Minibinder variants against a Flavobacteriaceae sigma-54 modulation protein

The starting design is a 63-residue minibinder that lays its second and third helices against a mostly helical patch of a sigma-54 modulation protein from Flavobacteriaceae.

Target sequence: MIIEKNMKTNIQFVQMPTSETMKIYVQERLDKLFKKYDWIIRADVFFKKENDPKGKGKICDVELSLPGPKIYATSNAEKFEMAFKETLNDLEKQLKKRKQEMKPYI

Starting binder sequence: SPPYTVAELRALAKDPGYSTAEKEQFISEFLKWLIANEKDEALDEYEIDAAMDIYSDVEDAAQ

Predicted complex (target, then binder):
């Protein structure tokens, strides 16, 4: 586990070397997301590499801890930054839905 | 100004005279500068995406 001084973000590189470049990129994107949805409790990001005959295999899983049930998304792409962007796009769709569900009580 | 343009960063990343570690440092310093000097969100997004694409190519070549 890579320990980040930002208490809201945990980034793991599963069976692969850590990357300062990926950490900087991921943290910057997540900081913008946290500003937009300030009720996000934490983000857990996982980068994985798998052998994929179709030429993909760069996997990004992200779990967001929220008030209520967590949300999760995963993407498999040719590049890790693509996988991360697709995963965040998926999560933002879920965040929009959760935000609508919360308005009557919050 | 950034320490490099995207075109210069791409050329540095392809130069066999630099180690993988040196190339990764060029990329991380470029990103740090962009984030610290965020002036035009659309342009910064393009440059950040280009830098990450270059990073991915450097990592793939090192495999």
């Amino acid at each position: 586990m890579i320990i980040e001084k930002n208490m809201k973000t945990n980034i793991q590189f599963v069976q692969m070397p850590t990357s300062e470049t990926m950490k900087i990129y991921v943290q910057e994107r997540l900081d913008k997301l946290f500003k937009k949805y300030d009720w996000i409790i934490r983000a857990d990001v996982f980068f994985k590499k798998e052998n994929d005959p179709k030429g993909k295999g760069k996997i990004c899983d992200v779990e967001l801890s929220l008030p209520g049930p967590k949300i999760y998304a995963t993407s498999n792409a040719e590049k890790f930054e693509m996988a991360f962007k697709e995963t965040l796009n998926d999560l933002e769709k879920q965040l929009k839905k959760r935000k609508q569900e919360m308005k009557p009580y919050i | 100004s950034p320490p490099y343009t995207v075109a210069e960063l791409r050329a540095l990343a392809k130069d066999p005279g630099y180690s993988t570690a040196e190339k990764e440092q060029f990329i991380s310093e470029f990103l740090k500068w962009l984030i610290a000097n965020e002036k035009d969100e659309a342009l910064d997004e393009y440059e950040i995406d280009a830098a990450m694409d270059i990073y991915s190519d450097v990592e793939d070549a090192a495999q």

Binder L31, I48, M52 and Y55 cover a largely nonpolar surface formed by target T21, M22, I24 and Y25. Beside it, binder E45 and D49 face the basic target residues R29, K32 and K85. All structures and effects here are computed predictions, judged at the interface, and none is measured.

Each variant is made from, and compared with, the best design so far, called the parent. Residues belong to the binder unless labelled as the target's.

The first variant is I27→F/E45→L/D53→N. I27 grazes target T21, E45 forms salt bridges with target R29 and K32, and D53 has no lasting contact. The predicted effect is strongly negative, and the binder can no longer be placed reliably. Putting leucine beside positive charges is a plausible cause, though the bulkier F27 may also contribute.

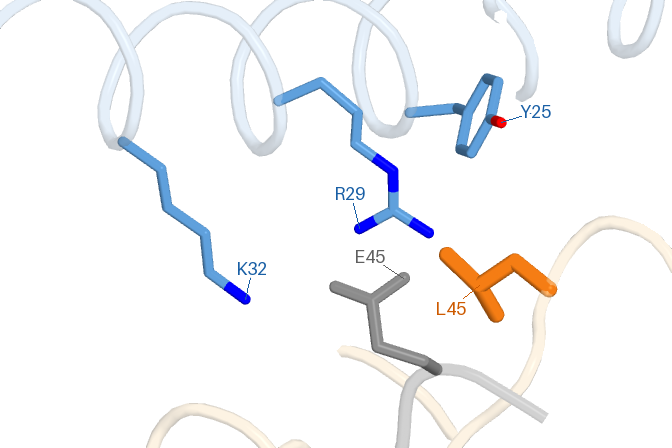
E45→L is overlaid on the parent's pose near target Y25, R29 and K32, with the old side chain gray, the new one orange and target residues blue. Only one of the repeated predictions is pictured each time, with dashes for its possible hydrogen bonds; the text counts only contacts that most of the models share.

In E38→W/S56→Y/D57→E, loop residue E38 starts near the like-charged target E28, S56 rests against target K79, and D57 makes no regular contact. The modelled interface deteriorates, leaving the binding position uncertain. Any relief of charge repulsion may be outweighed by the difficulty of fitting large aromatic rings.

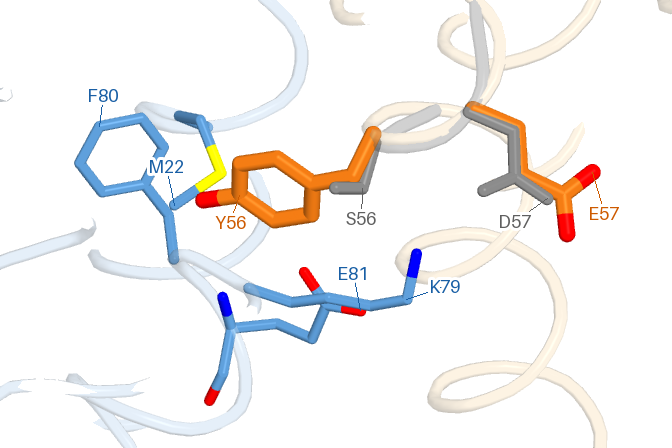
S56→Y and D57→E are superimposed on the parent's pose beside target M22, K79, F80 and E81.

L31→F/E45→T/M52→L alters the leucine against target I24, the glutamate paired with target R29 and K32, and the methionine lying among target T21, M22, Y25 and E81. Predicted binding is much weaker, and no dependable arrangement emerges. Lost charge pairing and a poorer fit of branched leucine in the methionine's space are both reasonable explanations.

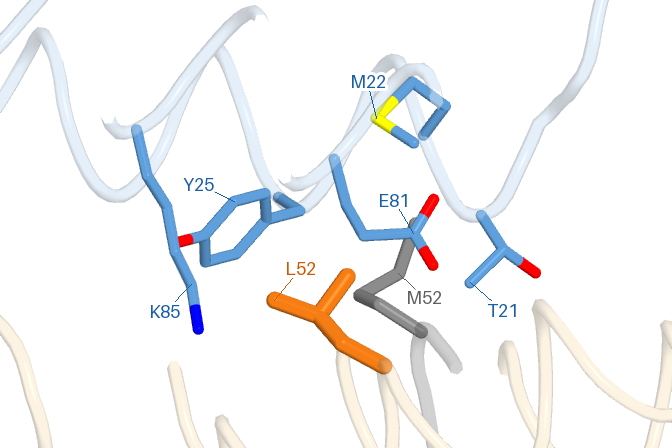
M52→L is shown with target T21, M22, Y25, E81 and K85.

The single replacement D49→E lengthens a third-helix acid that forms salt bridges with target R29 and K85. The modelled interface improves, and this variant becomes the parent. E49 keeps those bridges while also lying against target Y25 and hydrogen bonding to it. The extra methylene probably lets it reach the tyrosine without leaving its charged partners.

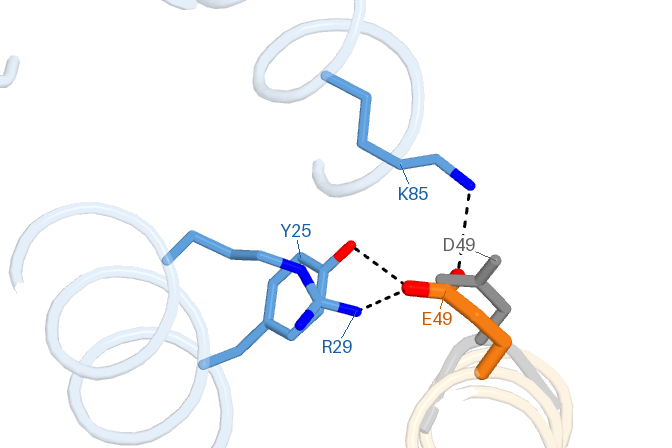
D49→E appears beside target Y25, R29 and K85.

I27→V/I48→V/D53→V places valine where I27 brushes target T21, I48 leans on target Y25, and D53 has no settled partner. The combination is predicted to be damaging. V27 sits more fully against target T21, V48 still meets target Y25, and M52 gains contact with target M22, so the contacts do not explain the decline. Valine's modest tendency to form helices might.

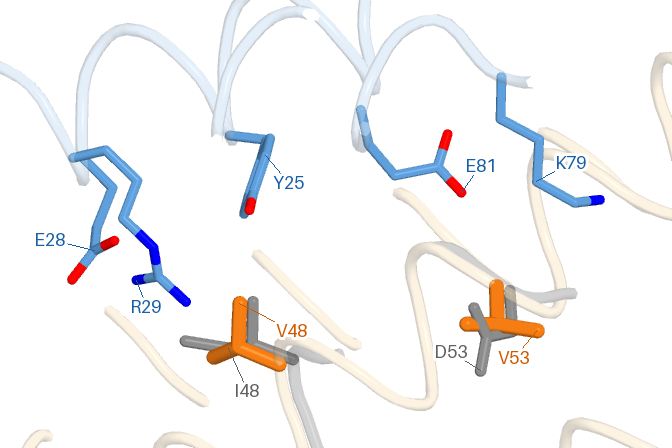
I48→V and D53→V are drawn with target Y25, E28, R29, K79 and E81.

E49→Y puts an aromatic ring in place of the glutamate that engages target Y25, R29 and K85. The modelled interface deteriorates sharply, and the binder's placement becomes unreliable. The ring may be too bulky for the space between these residues, and it also gives up the salt bridges.

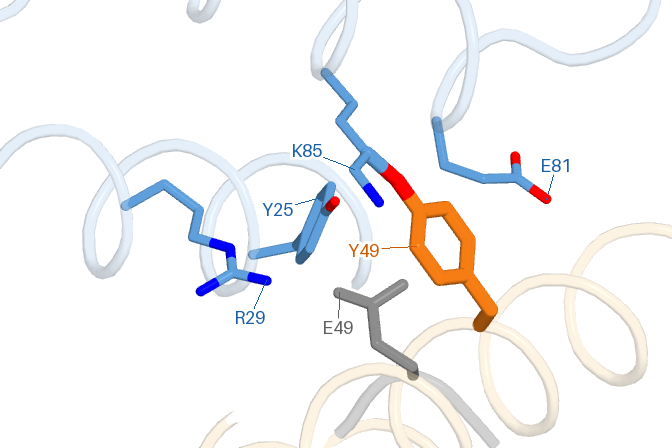
E49→Y is shown among target Y25, R29, E81 and K85.

Next comes I35→L/Y55→T/S56→Y. I35 lies against target E28, while Y55 hydrogen bonds to target S19 and covers target T21 and M22. In this parent, S56 touches target K79 and hydrogen bonds to target E81. Predicted binding is far weaker, with no trustworthy bound structure. Threonine probably cannot span the surface that Y55 covers, and Y56 may crowd its neighbours, but neither effect is isolated.

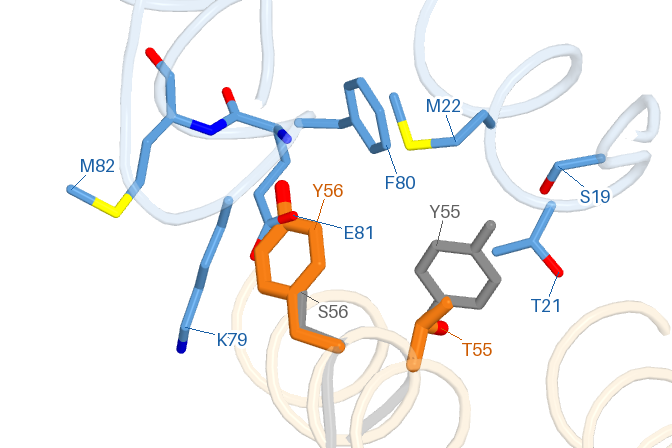
S56→Y and Y55→T are laid onto the parent's pose with target S19, T21, M22, K79, F80, E81 and M82.

E45→Q/I48→W/Y55→L runs along the third helix. E45 pairs with target R29 and K32 while sitting near target E28, I48 meets target Y25, and Y55 contacts target S19, T21 and M22. The set is predicted to be severely damaging, and the new contacts cannot be assigned with confidence. A missing charge, an oversized tryptophan and the loss of tyrosine's ring and hydroxyl could each matter.

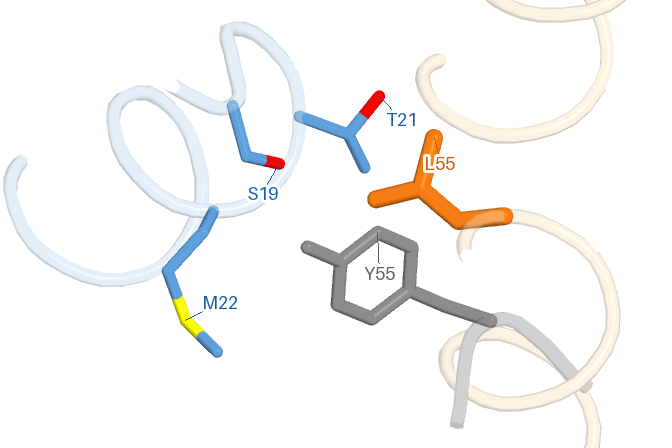
Y55→L appears with target S19, T21 and M22.

In T20→V/K32→L/D53→E, only K32 has a consistent contact beforehand, resting on target I24 from the second helix. The predicted effect is negative. L32 still meets target I24, the other new residues stay out of contact, and E49 loses its packing against target Y25. That indirect loss may contribute, as may removing a positive charge near target E20.

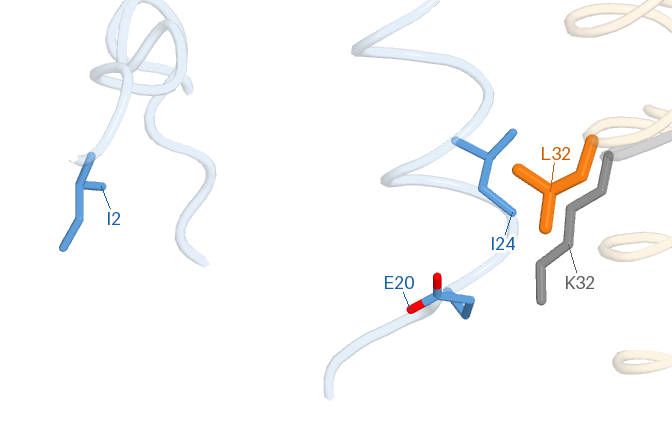
Binder K32→L is drawn beside target I2, E20 and I24.

I27→L/E49→D/Q63→V shortens the acid that contacts target Y25, R29 and K85, and changes I27 and the terminal Q63, which skim target T21 and K49 respectively. Predicted binding is much weaker. D49 retains only the bridge to target R29, L27 remains marginal, and V63 has no stable contact. M52 shifts from target T21 to M22, and E24 gains a backbone hydrogen bond with target T21. The shorter acid is a likely contributor, given the earlier single replacement there.

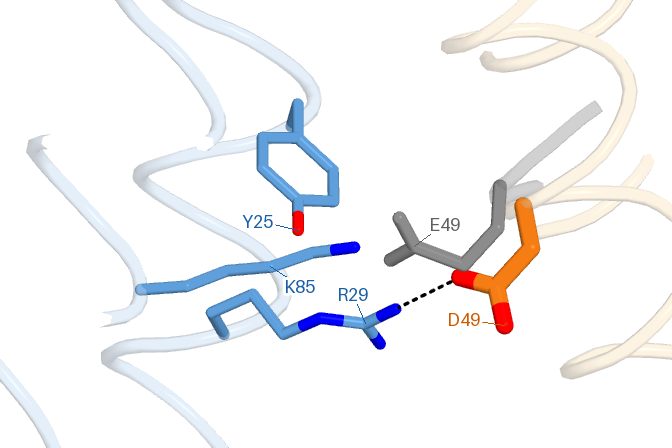
E49→D is shown with target Y25, R29 and K85.

E45→D shortens the side chain that bridges to target R29 and K32 close to target E28. It is predicted to be tolerated, with no clear gain, so the parent keeps E45. D45 preserves the bridges and is no longer near target E28, suggesting that charge matters more here than exact length.

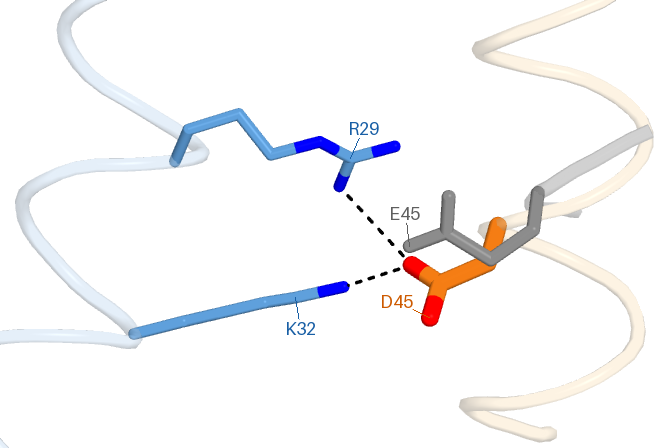
E45→D appears next to target R29 and K32.

S28→N/D53→E/S56→N changes a second-helix serine against target E20, an aspartate without a regular partner, and the serine that contacts target K79 and E81. The combination is predicted to be advantageous and becomes the parent. N28 hydrogen bonds to target T21 and nestles against target T21 and I24. N56 keeps the hydrogen bond to target E81, E53 stays unengaged, and E49 now lies near the like charge of target E81. The added reach of N28 is an appealing explanation, although it is not tested alone.

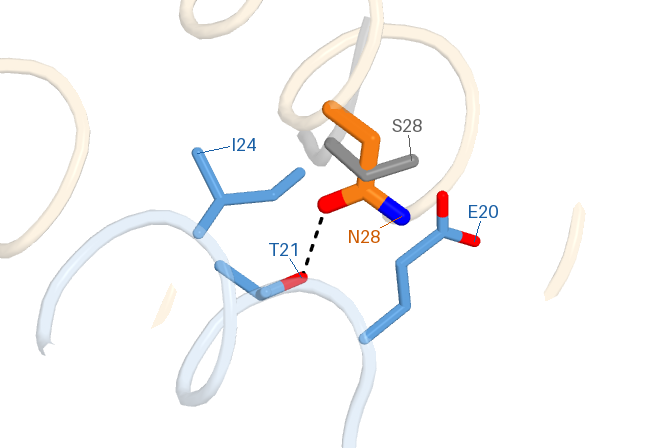
S28→N is drawn with target E20, T21 and I24.

K14→R/E24→H/D44→K makes a replacement in each helix. K14 and D44 have no persistent target contact, and E24 only grazes target T21. The predicted effect is positive, and all three are carried forward. H24 is just as marginal, and R14 and K44 find no partner, so direct contacts do not account for the gain. Reducing the binder's considerable negative charge may play a part.

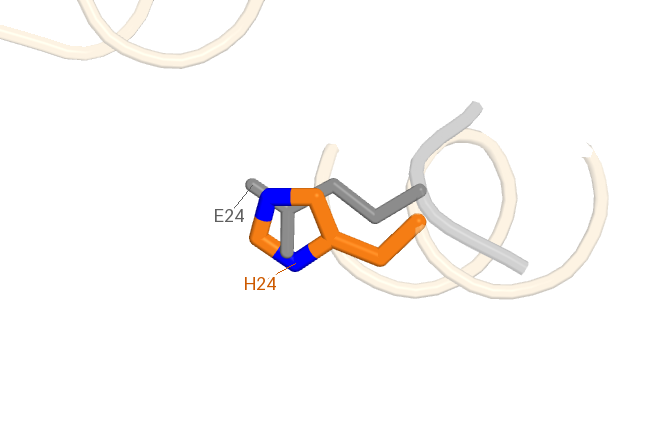
E24→H is shown with no target residue close enough to draw.

F30→L shrinks a second-helix residue that has no sustained contact with the target. Predicted binding is essentially unchanged, and F30 stays. L30 also remains outside the interface. Elsewhere, E49 gains packing against target Y25 while binder K32 loses a salt bridge to target E20, shifts that may offset each other.

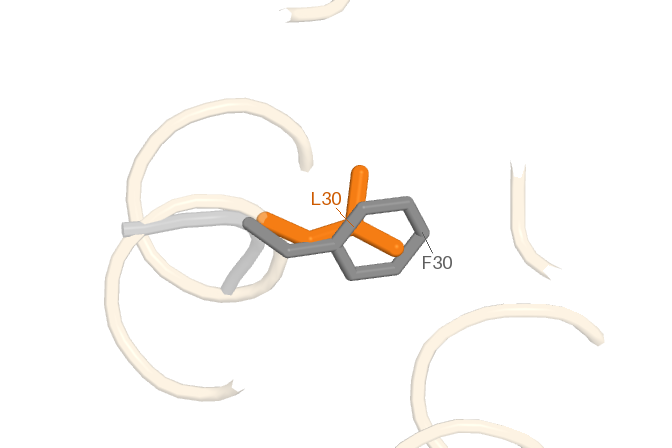
F30→L appears without any target residue in drawing range.

E49→I removes the acid that hydrogen bonds to target Y25 and bridges to target R29 and K85 while lying near target E81. The modelled interface holds about level, and the parent is retained. I49 only brushes target R29. Contact with target M22 passes from Y55 to M52, and binder K32 loses its bridge to target E20. Relief of repulsion from target E81 may compensate for the lost attractions in this parent.

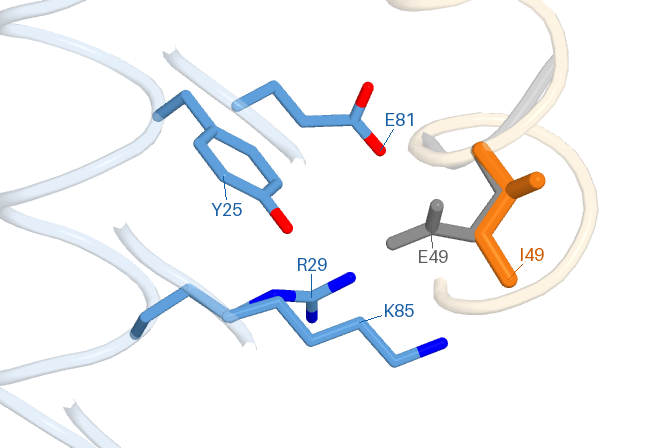
E49→I is shown among target Y25, R29, E81 and K85.

M52→Y introduces a ring at the centre of the interface, where methionine touches target T21, Y25 and E81. Predicted binding is weaker. Y52 keeps those neighbours and adds target M22. E49 settles against target Y25 and away from target E81, while N56 loses contact with target K79. The contacts give no clear explanation, but a rigid ring may fit less comfortably than flexible methionine.

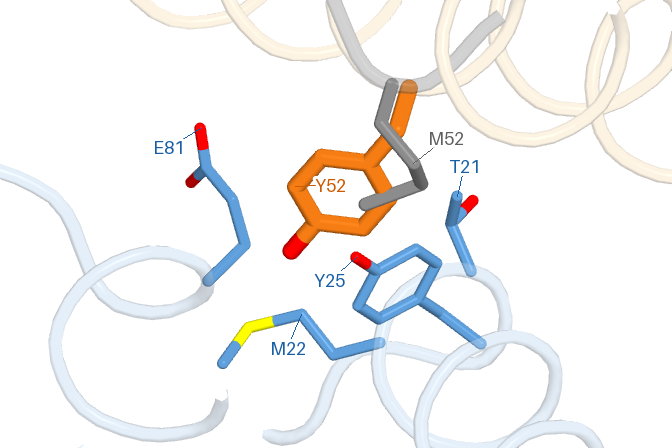
M52→Y is drawn with target T21, M22, Y25 and E81.

E49→N substitutes a shorter, neutral amide for the acid that engages target Y25, R29 and K85 near target E81. The predicted effect is neutral, and E49 stays. N49 hydrogen bonds to target R29. As with isoleucine, shedding attraction and repulsion together may leave the balance little changed.

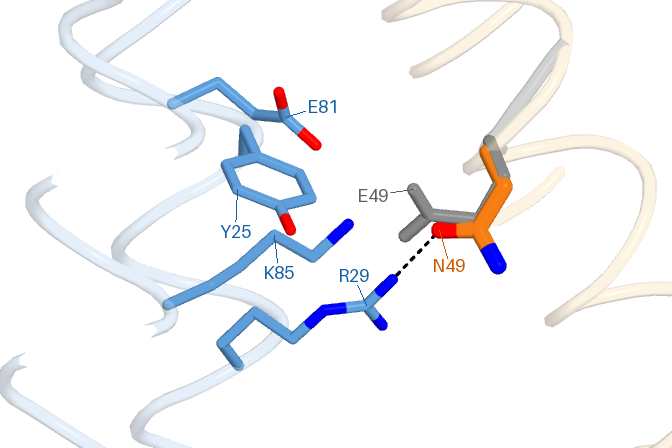
E49→N appears beside target Y25, R29, E81 and K85.

The best design overall carries K14→R/E24→H/S28→N/D44→K/D49→E/D53→E/S56→N. Its predicted binding is far stronger than that of the starting design, and its interface is modelled with confidence.

Final binder sequence: SPPYTVAELRALARDPGYSTAEKHQFINEFLKWLIANEKDEALKEYEIEAAMEIYNDVEDAAQ

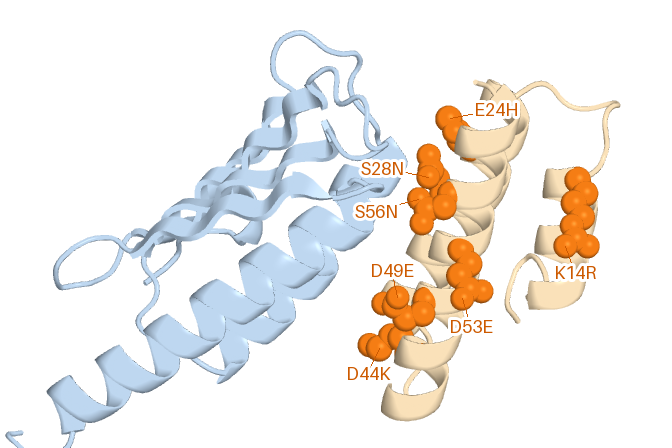
The whole final complex shows the target in pale blue and the binder in pale orange, with side chains that differ from the start as orange spheres.

Against this target, the predictions favor a nonpolar centre with polar and charged edges. In the centre, L31 covers target I24, I35 and I48 lie along target E28, and I48 and M52 meet target Y25. Methionine is preferred to tyrosine at 52. Y55 supplies a ring for target T21 and M22 and a hydrogen bond to target S19, although the evidence for keeping it comes from combined replacements.

At the edges, the predictions favor an acid of either length at 45, facing target R29 and K32. At 49, glutamate does better than aspartate, yet isoleucine and asparagine match it in the final background, so charge there appears dispensable. Asparagines at 28 and 56 offer hydrogen bonds to target T21 and E81, while binder K32 and D60 pair with target E20 and K79 respectively.

The main thing to avoid is added aromatic bulk at the interface. Tyrosine is predicted to be damaging on its own at 49 and 52, and both combinations containing Y56 fare poorly. Every combination that removes the charge at 45 or the ring at 55 also has much weaker predicted binding.